Biochemist: The target is a DUF6314 domain-containing protein from Nocardioidaceae: MGTEPLPTDLLGTWTLTRVVDDHLTGERRDVVGVTTLAVESPDRVRWSEEGTMTWAGRSVPVSRTLYVERAGETWEVTFSDGRPFHPWSVGHRVGHPCGADHYDGLIEVGPEGWSVEWRATGPEKDYVMTTVHSDRRAARRSSD

The starting binder is a nanobody, numbered sequentially along its chain: EVQLVESGGGLVQAGGSLRLSCVASGIIGNLESMAWYRQPPGNERDWVATIVNDKTDYADSVKGRFTVSRDNAKNTLYLQMNSLEPEDTATYYCWDISFFIWGQGTLVTVSS

Computed backbone of the complex, before any changes:
């Protein structure tokens, strides 16, 4: 369908909030930070995240860089080294099996922002990671 | 397959050194935000060290004795542990913070 929001519809700087609920340990971890989606080329959007994770009175910095790369009418999310991660497929669950583990993702876009949920299950893991991007600010050319 | 695999643990005398390795395989990216944790017997996992965009940080109990480093060409995270004490006895885990992936752990036992 040609009505699915594209990564180019979400350009800008967003307030990032993330919650990781770990069902094996009962621990909750929170991330607060910034997400930036910026065009690097006509077929490539850089998806940068920077923030601070807190839990149990502790804080550590975190970051990650993803890209969303266009191939014809579709977009694919890739890791910073170019390896494929999952399709950009708003509103549709995507699976990512990894050995005995399974990762299940969902991107949703709404009028106030967009969110990504990841569920991870396996012999040594069971968690849900929910990320919300809100309070959008205008897109900027990459200067770093 | 996405997997973090630690190695290099074992039995060592107090005052000794070990170097732990954590090899990432599969689709894990460039190890941009990584940490080491340890779980002493009968206790919860405790933070040991973090490396984010080449900036490192350490728990007070290991500062000056442990060094974290990364070799992206080998998809490997390292923990160099010097001047080991019996209190460092634990299972050591590497962790990809950004994708929330844990390794299986490697046991370090420090005898007095």
């Amino acid at each position: 369908m040609g009505t699915e929001p594209l990564p180019t519809d979400l350009l800008g700087t967003w307030t990032l909030t993330r919650v990781v609920d770990d069902h094996l340990t009962g621990e909750r971890r929170d991330v607060v930070g910034v997400t930036t989606l910026a065009v690097e080329s006509p077929d490539r959007v850089r998806w940068s995240e920077e923030g601070t994770m807190t839990w149990a009175g502790r804080s550590v910095p975190v970051s990650r860089t993803l890209y969303v790369e266009r191939a014809g009418e579709t977009w694919e999310v890739t890791f910073s080294d170019g390896r494929p991660f999952h399709p950009w497929s708003v509103g549709h669950r995507v699976g990512h099996p990894c050995g005995a583990d399974h990762y299940d993702g969902l991107i949703e876009v709404g009028p106030e922002g967009w969110s990504v949920e990841w569920r991870a299950t396996g012999p040594e893991k069971d968690y849900v990671m929910t990320t919300v991007h809100s309070d959008r600010r205008a897109a900027r050319r990459s200067s770093d | 397959e996405v997997q973090l695999v630690e190695s290099g643990g074992g039995l060592v005398q107090a005052g000794g050194s070990l170097r732990l390795s954590c090899v990432a395989s599969g689709i894990i990216g460039n190890l941009e935000s990584m940490a080491w944790y340890r779980q002493p017997p009968g206790n919860e996992r405790d933070w040991v060290a973090t490396i984010v965009n080449d900036k490192t940080d350490y728990a007070d109990s290991v500062k000056g004795r442990f060094t974290v480093s990364r070799d992206n060409a080998k998809n490997t995270l390292y923990l160099q542990m010097n001047s080991l004490e019996p209190e460092d006895t634990a299972t050591y885990y590497c962790w990809d913070i950004s994708f929330f992936i844990w390794g299986q752990g490697t046991l370090v036992t420090v005898s007095s």

Where does it sit?

Structural biologist: Mostly against the target's strands. Binder CDR1 meets target Ser63 and Thr65, while CDR3 covers hydrophobic residues such as Val20, Met53 and Phe79, along with Arg29 and Arg64. All structures and binding outcomes here are computed, with no experiment behind them. Each round alters the best design so far, the template.

Biochemist: The first substitutions are Glu32Tyr and Thr50His. Glu32 hydrogen-bonds to target Ser63 and Thr65, and Thr50 grazes target Val60. Where does this variant stand in predicted binding?

Structural biologist: Behind the template. No reliable pose emerges, so contacts cannot explain the loss.

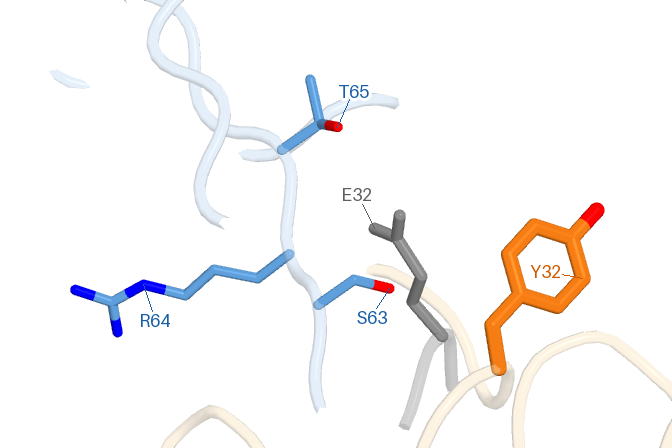
Glu32Tyr near target Ser63, Arg64 and Thr65, with the old side chain gray, the new one orange and target residues blue. Throughout, dashed lines are the polar contacts of just the one model drawn; only those that persist from model to model count as bonds in the text.

Biochemist: Next, Gly26Tyr and Glu32Asp. Gly26 brushes target Arg83, and Glu32 has those same hydrogen bonds. How would you categorise the predicted effect?

Structural biologist: Affinity-reducing, again without a trustworthy pose. Aspartate may be too short for those bonds, but either substitution could be responsible.

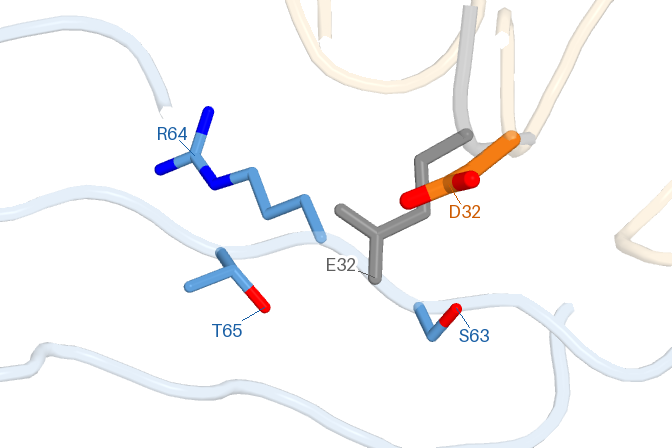
Glu32Asp beside target Ser63, Arg64 and Thr65.

Biochemist: Trp95, in CDR3, lies against target Arg29 and Met53. Could Trp95Glu boost binding?

Structural biologist: Yes, the predicted gain is large, and this becomes the template. Glu95 forms a salt bridge with target Arg29, and the pose shifts, moving binder Ser33's hydrogen bond from the backbone of target Ser63 to that of Pro61. An opposite charge probably suits this arginine better than a bulky ring.

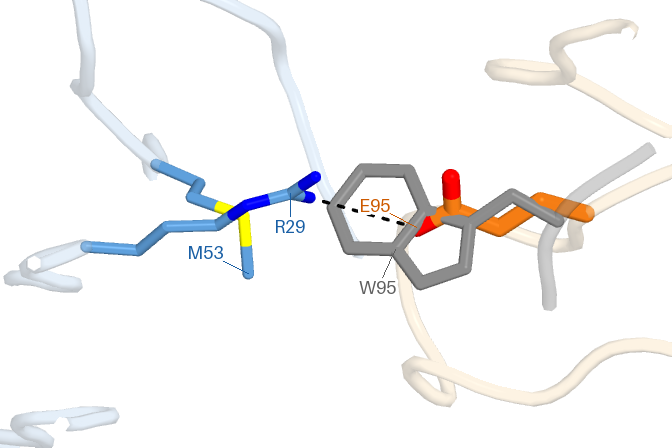
Trp95Glu with target Arg29 and Met53.

Biochemist: Now Val52Ala and Phe99Tyr. Val52, in CDR2, touches target Pro61, and Phe99 rests on target Arg64 and Phe79. Does the binder become less sticky?

Structural biologist: No, it is predicted to be stickier, and both carry forward. Ala52 contacts target Val60 as well as Pro61. Tyr99 keeps Arg64 and hydrogen-bonds to the target's Thr65 backbone, which phenylalanine's side chain cannot do. Either could account for the gain.

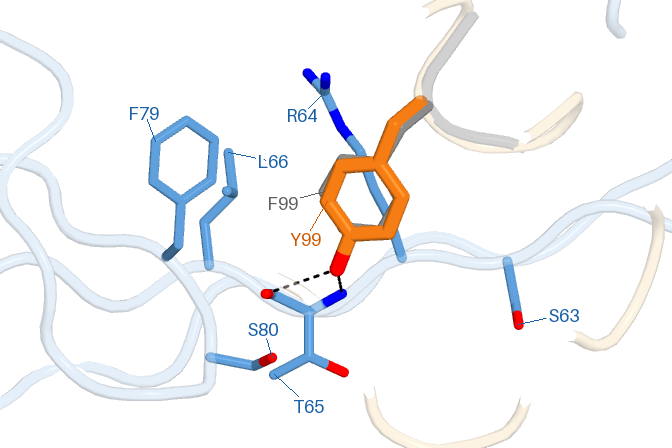
Phe99Tyr among target Arg64, Thr65, Leu66 and Phe79.

Biochemist: Take Asn53Arg with Ser98Asp. Asn53 skims target Pro61, while Ser98 touches target Val62 and bonds to the Ser63 backbone. Does this outperform the template?

Structural biologist: No, it underperforms badly in the prediction. Arg53 gains a salt bridge with target Glu50, but the pose shifts, Asp98 trades its position's old contacts for packing on target Arg64, and Tyr99 loses its bond to Thr65. The new bridge apparently cannot make up for that.

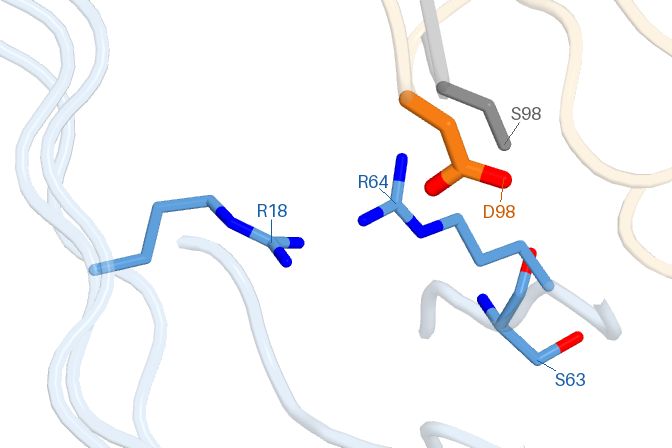
Ser98Asp near target Arg18, Ser63 and Arg64, with the old binder overlaid on the new pose.

Biochemist: And Gly26Ser with Ser98Asp? Gly26's backbone now bonds to target Asp81, and Ser98 still holds the Ser63 backbone. Where does that stand?

Structural biologist: Far behind the template in predicted binding. Both hydrogen bonds disappear, and binder Ile97 leaves target Trp55 and Val60. Asp98 is common to both setbacks, though it has a companion each time.

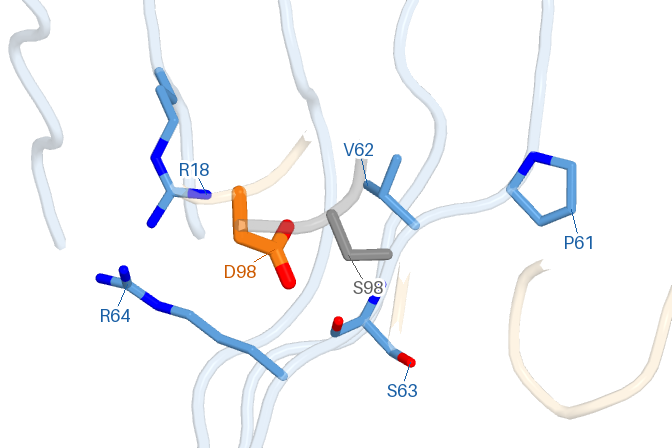
Ser98Asp near target Pro61, Val62, Ser63 and Arg64.

Biochemist: Then Glu32Lys with Ser98Asp. Both old residues hydrogen-bond to target Ser63. Which category is this?

Structural biologist: Affinity-enhancing, by prediction, so both enter the template. Lys32 and Asp98 each bond to Ser63, and framework Tyr37 gains contacts with target Thr25 and Glu27. Since both positions converge on one serine, Asp98 may be repelled by Glu32 yet comfortable beside lysine. That would fit all three Asp98 variants, though neither substitution is isolated.

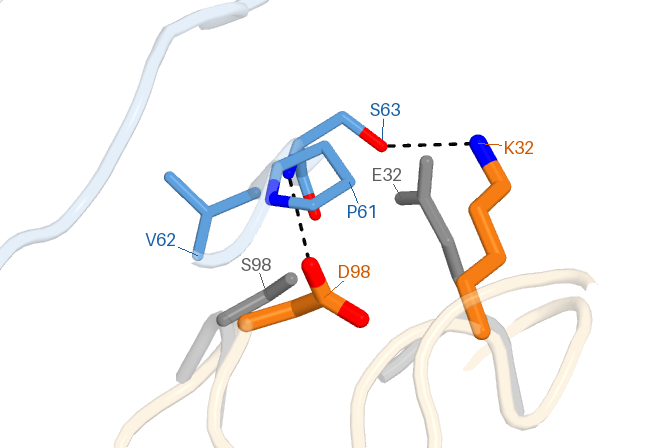
Glu32Lys and Ser98Asp with target Pro61, Val62 and Ser63.

Biochemist: Ile27, in CDR1, leans on target Asp81. Could Ile27Lys strengthen binding?

Structural biologist: No, predicted binding stays about level, and Ile27 remains. The lysine only brushes target Ser80, Asp81 and Arg83, forming no salt bridge. Perhaps the arginine offsets the aspartate's attraction.

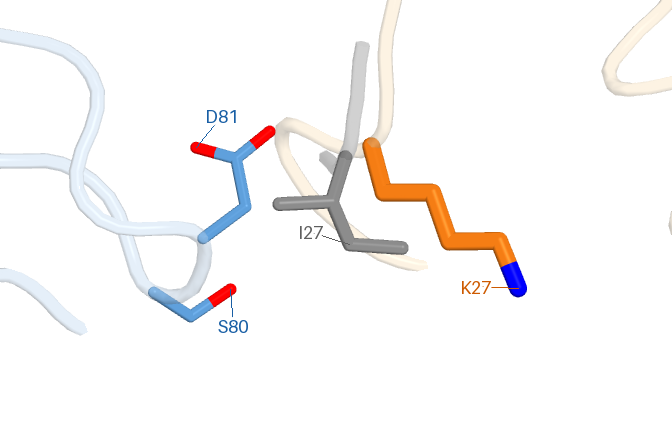
Ile27Lys beside target Ser80 and Asp81.

Biochemist: Consider Gly26Tyr and Tyr99Glu. Gly26 grazes target Asp81 and Arg83. Tyr99 lies against target Arg64, Leu66 and Phe79 and bonds to the Thr65 backbone. Is the variant less sticky?

Structural biologist: Yes, it is expected to be. Tyr26 adds no firm contact. Glu99 forms a salt bridge with Arg64 but gives up Leu66, Phe79 and Thr65, and binder Lys32 loses its bond to Ser63. The ring's packing may be worth more here than a charge pair.

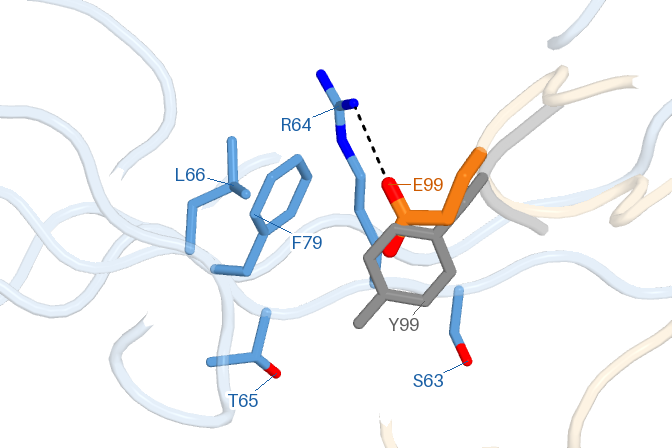
Tyr99Glu among target Arg64, Thr65, Leu66 and Phe79.

Biochemist: What about Tyr99Phe with Phe100Gln? Tyr99 has the contacts just described, and Phe100 nestles among target Val20, Asp22, Arg29, Tyr127 and Met129. Does this beat the template?

Structural biologist: No, it is predicted to fall far short. Phe99 keeps the packing but loses the Thr65 bond. Gln100 touches target Val20, Met53 and Met129 and makes a backbone bond to Tyr127, in a shifted pose. A polar amide probably suits that largely hydrophobic patch poorly, though the missing hydroxyl may also matter.

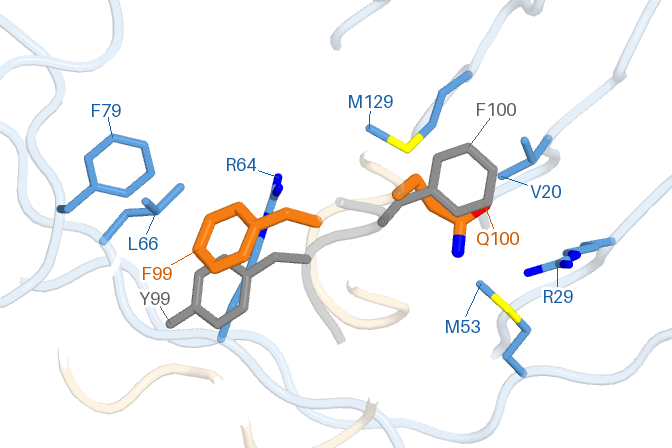
Tyr99Phe and Phe100Gln with target Val20, Arg29, Met53, Arg64, Leu66, Phe79 and Met129.

Biochemist: Now Ala52Ile and Glu95Trp. Ala52 sits on target Val60 and Pro61, and Glu95 pairs with target Arg29. How does the variant compare?

Structural biologist: Its predicted binding is far behind. The nanobody docks differently, with Ile52 on target Cys98 and Trp95 at target Ser63 and Arg64. Losing the salt bridge plausibly removes an anchor, although the larger residue at 52 could contribute.

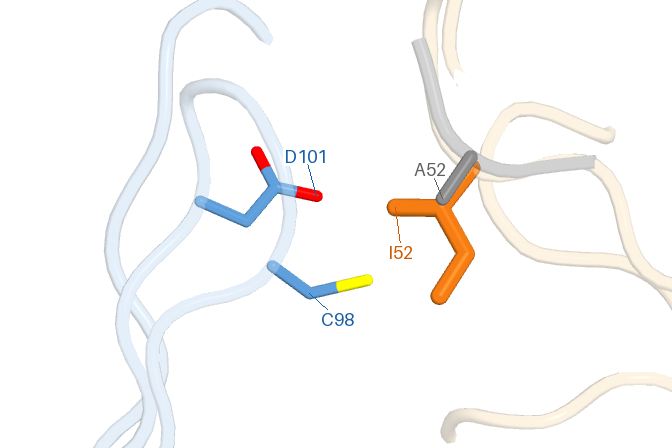
Ala52Ile near target Cys98 and Asp101, with the old binder overlaid on the new pose.

Biochemist: Ile97, in CDR3, contacts target Met53 and Val60. How would you classify Ile97Trp?

Structural biologist: As affinity-reducing in the model. Tryptophan keeps both contacts and adds target Trp55, and binder Asp57 gains a salt bridge with target Arg58. However, binder Tyr37 loses its bond to Trp55, and Phe100 leaves target Asp22. The extra bulk may unsettle its neighbours.

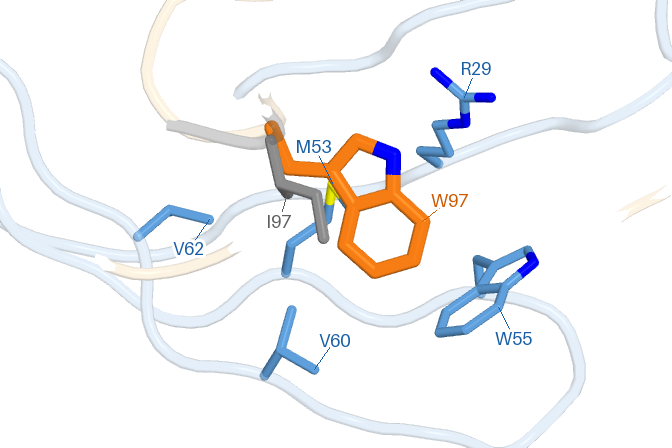
Ile97Trp among target Met53, Trp55, Val60 and Val62.

Biochemist: Next, Lys32Asn and Ala52Tyr. Lys32 bonds to target Ser63, and Ala52 touches target Val60 and Pro61. Could these boost binding?

Structural biologist: No, they likely reduce it sharply, going by the prediction. Asn32 hardly reaches Ser63, and Tyr52 keeps only Pro61. Position 32 may need length and position 52 compactness, but the pairing prevents separating them.

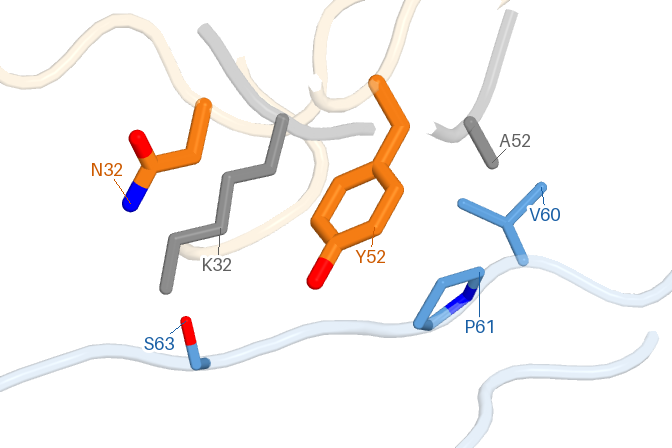
Lys32Asn and Ala52Tyr with target Val60, Pro61 and Ser63.

Biochemist: Tyr99Val alters the ring lying on target Arg64, Leu66 and Phe79. Does the binder lose stickiness?

Structural biologist: Yes, a great deal, as modelled. Valine merely skims target Arg64 and Met129, the Thr65 bond is gone, and binder Lys32 and Tyr37 lose contacts too. Being hydrophobic seems insufficient without tyrosine's reach and hydroxyl.

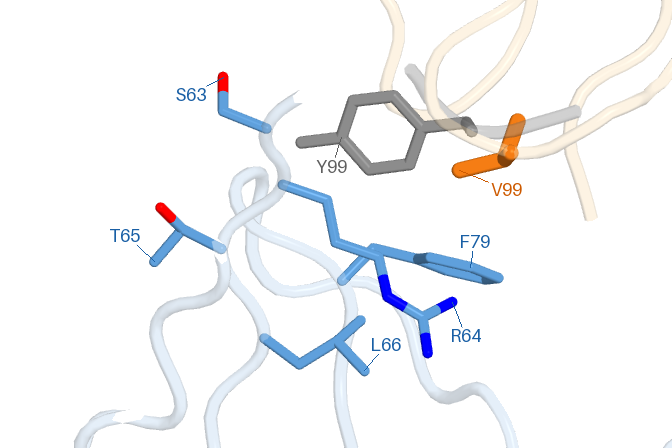
Tyr99Val among target Arg64, Thr65, Leu66 and Phe79.

Biochemist: Take Asp98Ser with Phe100Leu. Asp98 bonds to the target's Ser63 backbone, and Phe100 occupies the patch around target Val20. Does this outperform the template?

Structural biologist: No, they are predicted to perform alike, so the template stays. Ser98 keeps the backbone bond and adds target Val62, while Leu100 retains only Val20 and Tyr127. Both may be tolerated, or a gain may mask a loss.

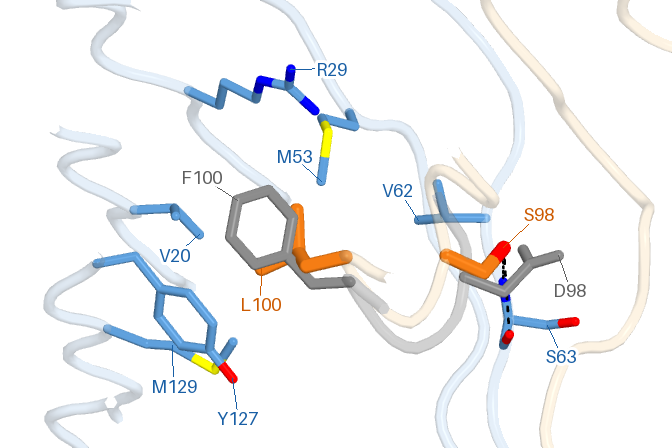
Asp98Ser and Phe100Leu with target Val20, Val62, Ser63, Tyr127 and Met129.

Biochemist: Which design is best overall?

Structural biologist: The one carrying Glu32Lys, Val52Ala, Trp95Glu, Ser98Asp and Phe99Tyr, with a confidently modelled interface and far better predicted binding than the start: EVQLVESGGGLVQAGGSLRLSCVASGIIGNLKSMAWYRQPPGNERDWVATIANDKTDYADSVKGRFTVSRDNAKNTLYLQMNSLEPEDTATYYCEDIDYFIWGQGTLVTVSS

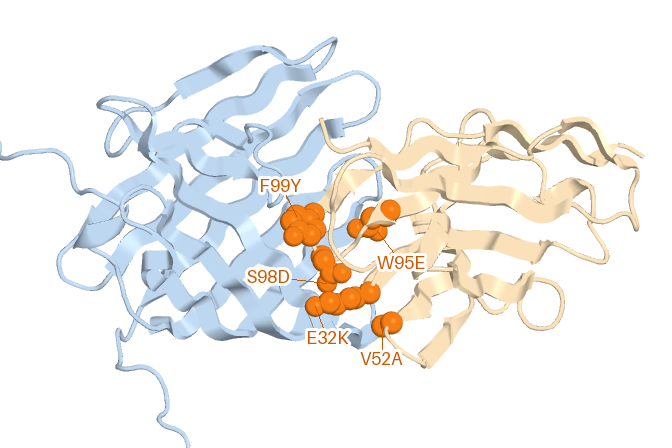
The final complex, with the target pale blue, the binder pale orange and side chains that differ from the start as orange spheres.

Biochemist: So what does this target want from a binder?

Structural biologist: The predictions favor a CDR3 with glutamate at 95 to pair with target Arg29, and tyrosine at 99 to cover target Arg64, Leu66 and Phe79 while bonding to Thr65. Single substitutions support both choices, as they do isoleucine over tryptophan at 97, against target Met53 and Val60.

Paired substitutions suggest, less firmly, a hydrophobic residue at 100, a small one at 52 beside target Val60 and Pro61, and lysine at 32 with aspartate or serine at 98 to hold target Ser63. Framework Tyr37 and Arg45 extend the modelled interface to target Glu27 and Glu124.

The predictions argue against bulk at 52, 95 and 97, acids at both 32 and 98, losing the ring at 99, and adding a salt bridge at the expense of established packing and hydrogen bonds.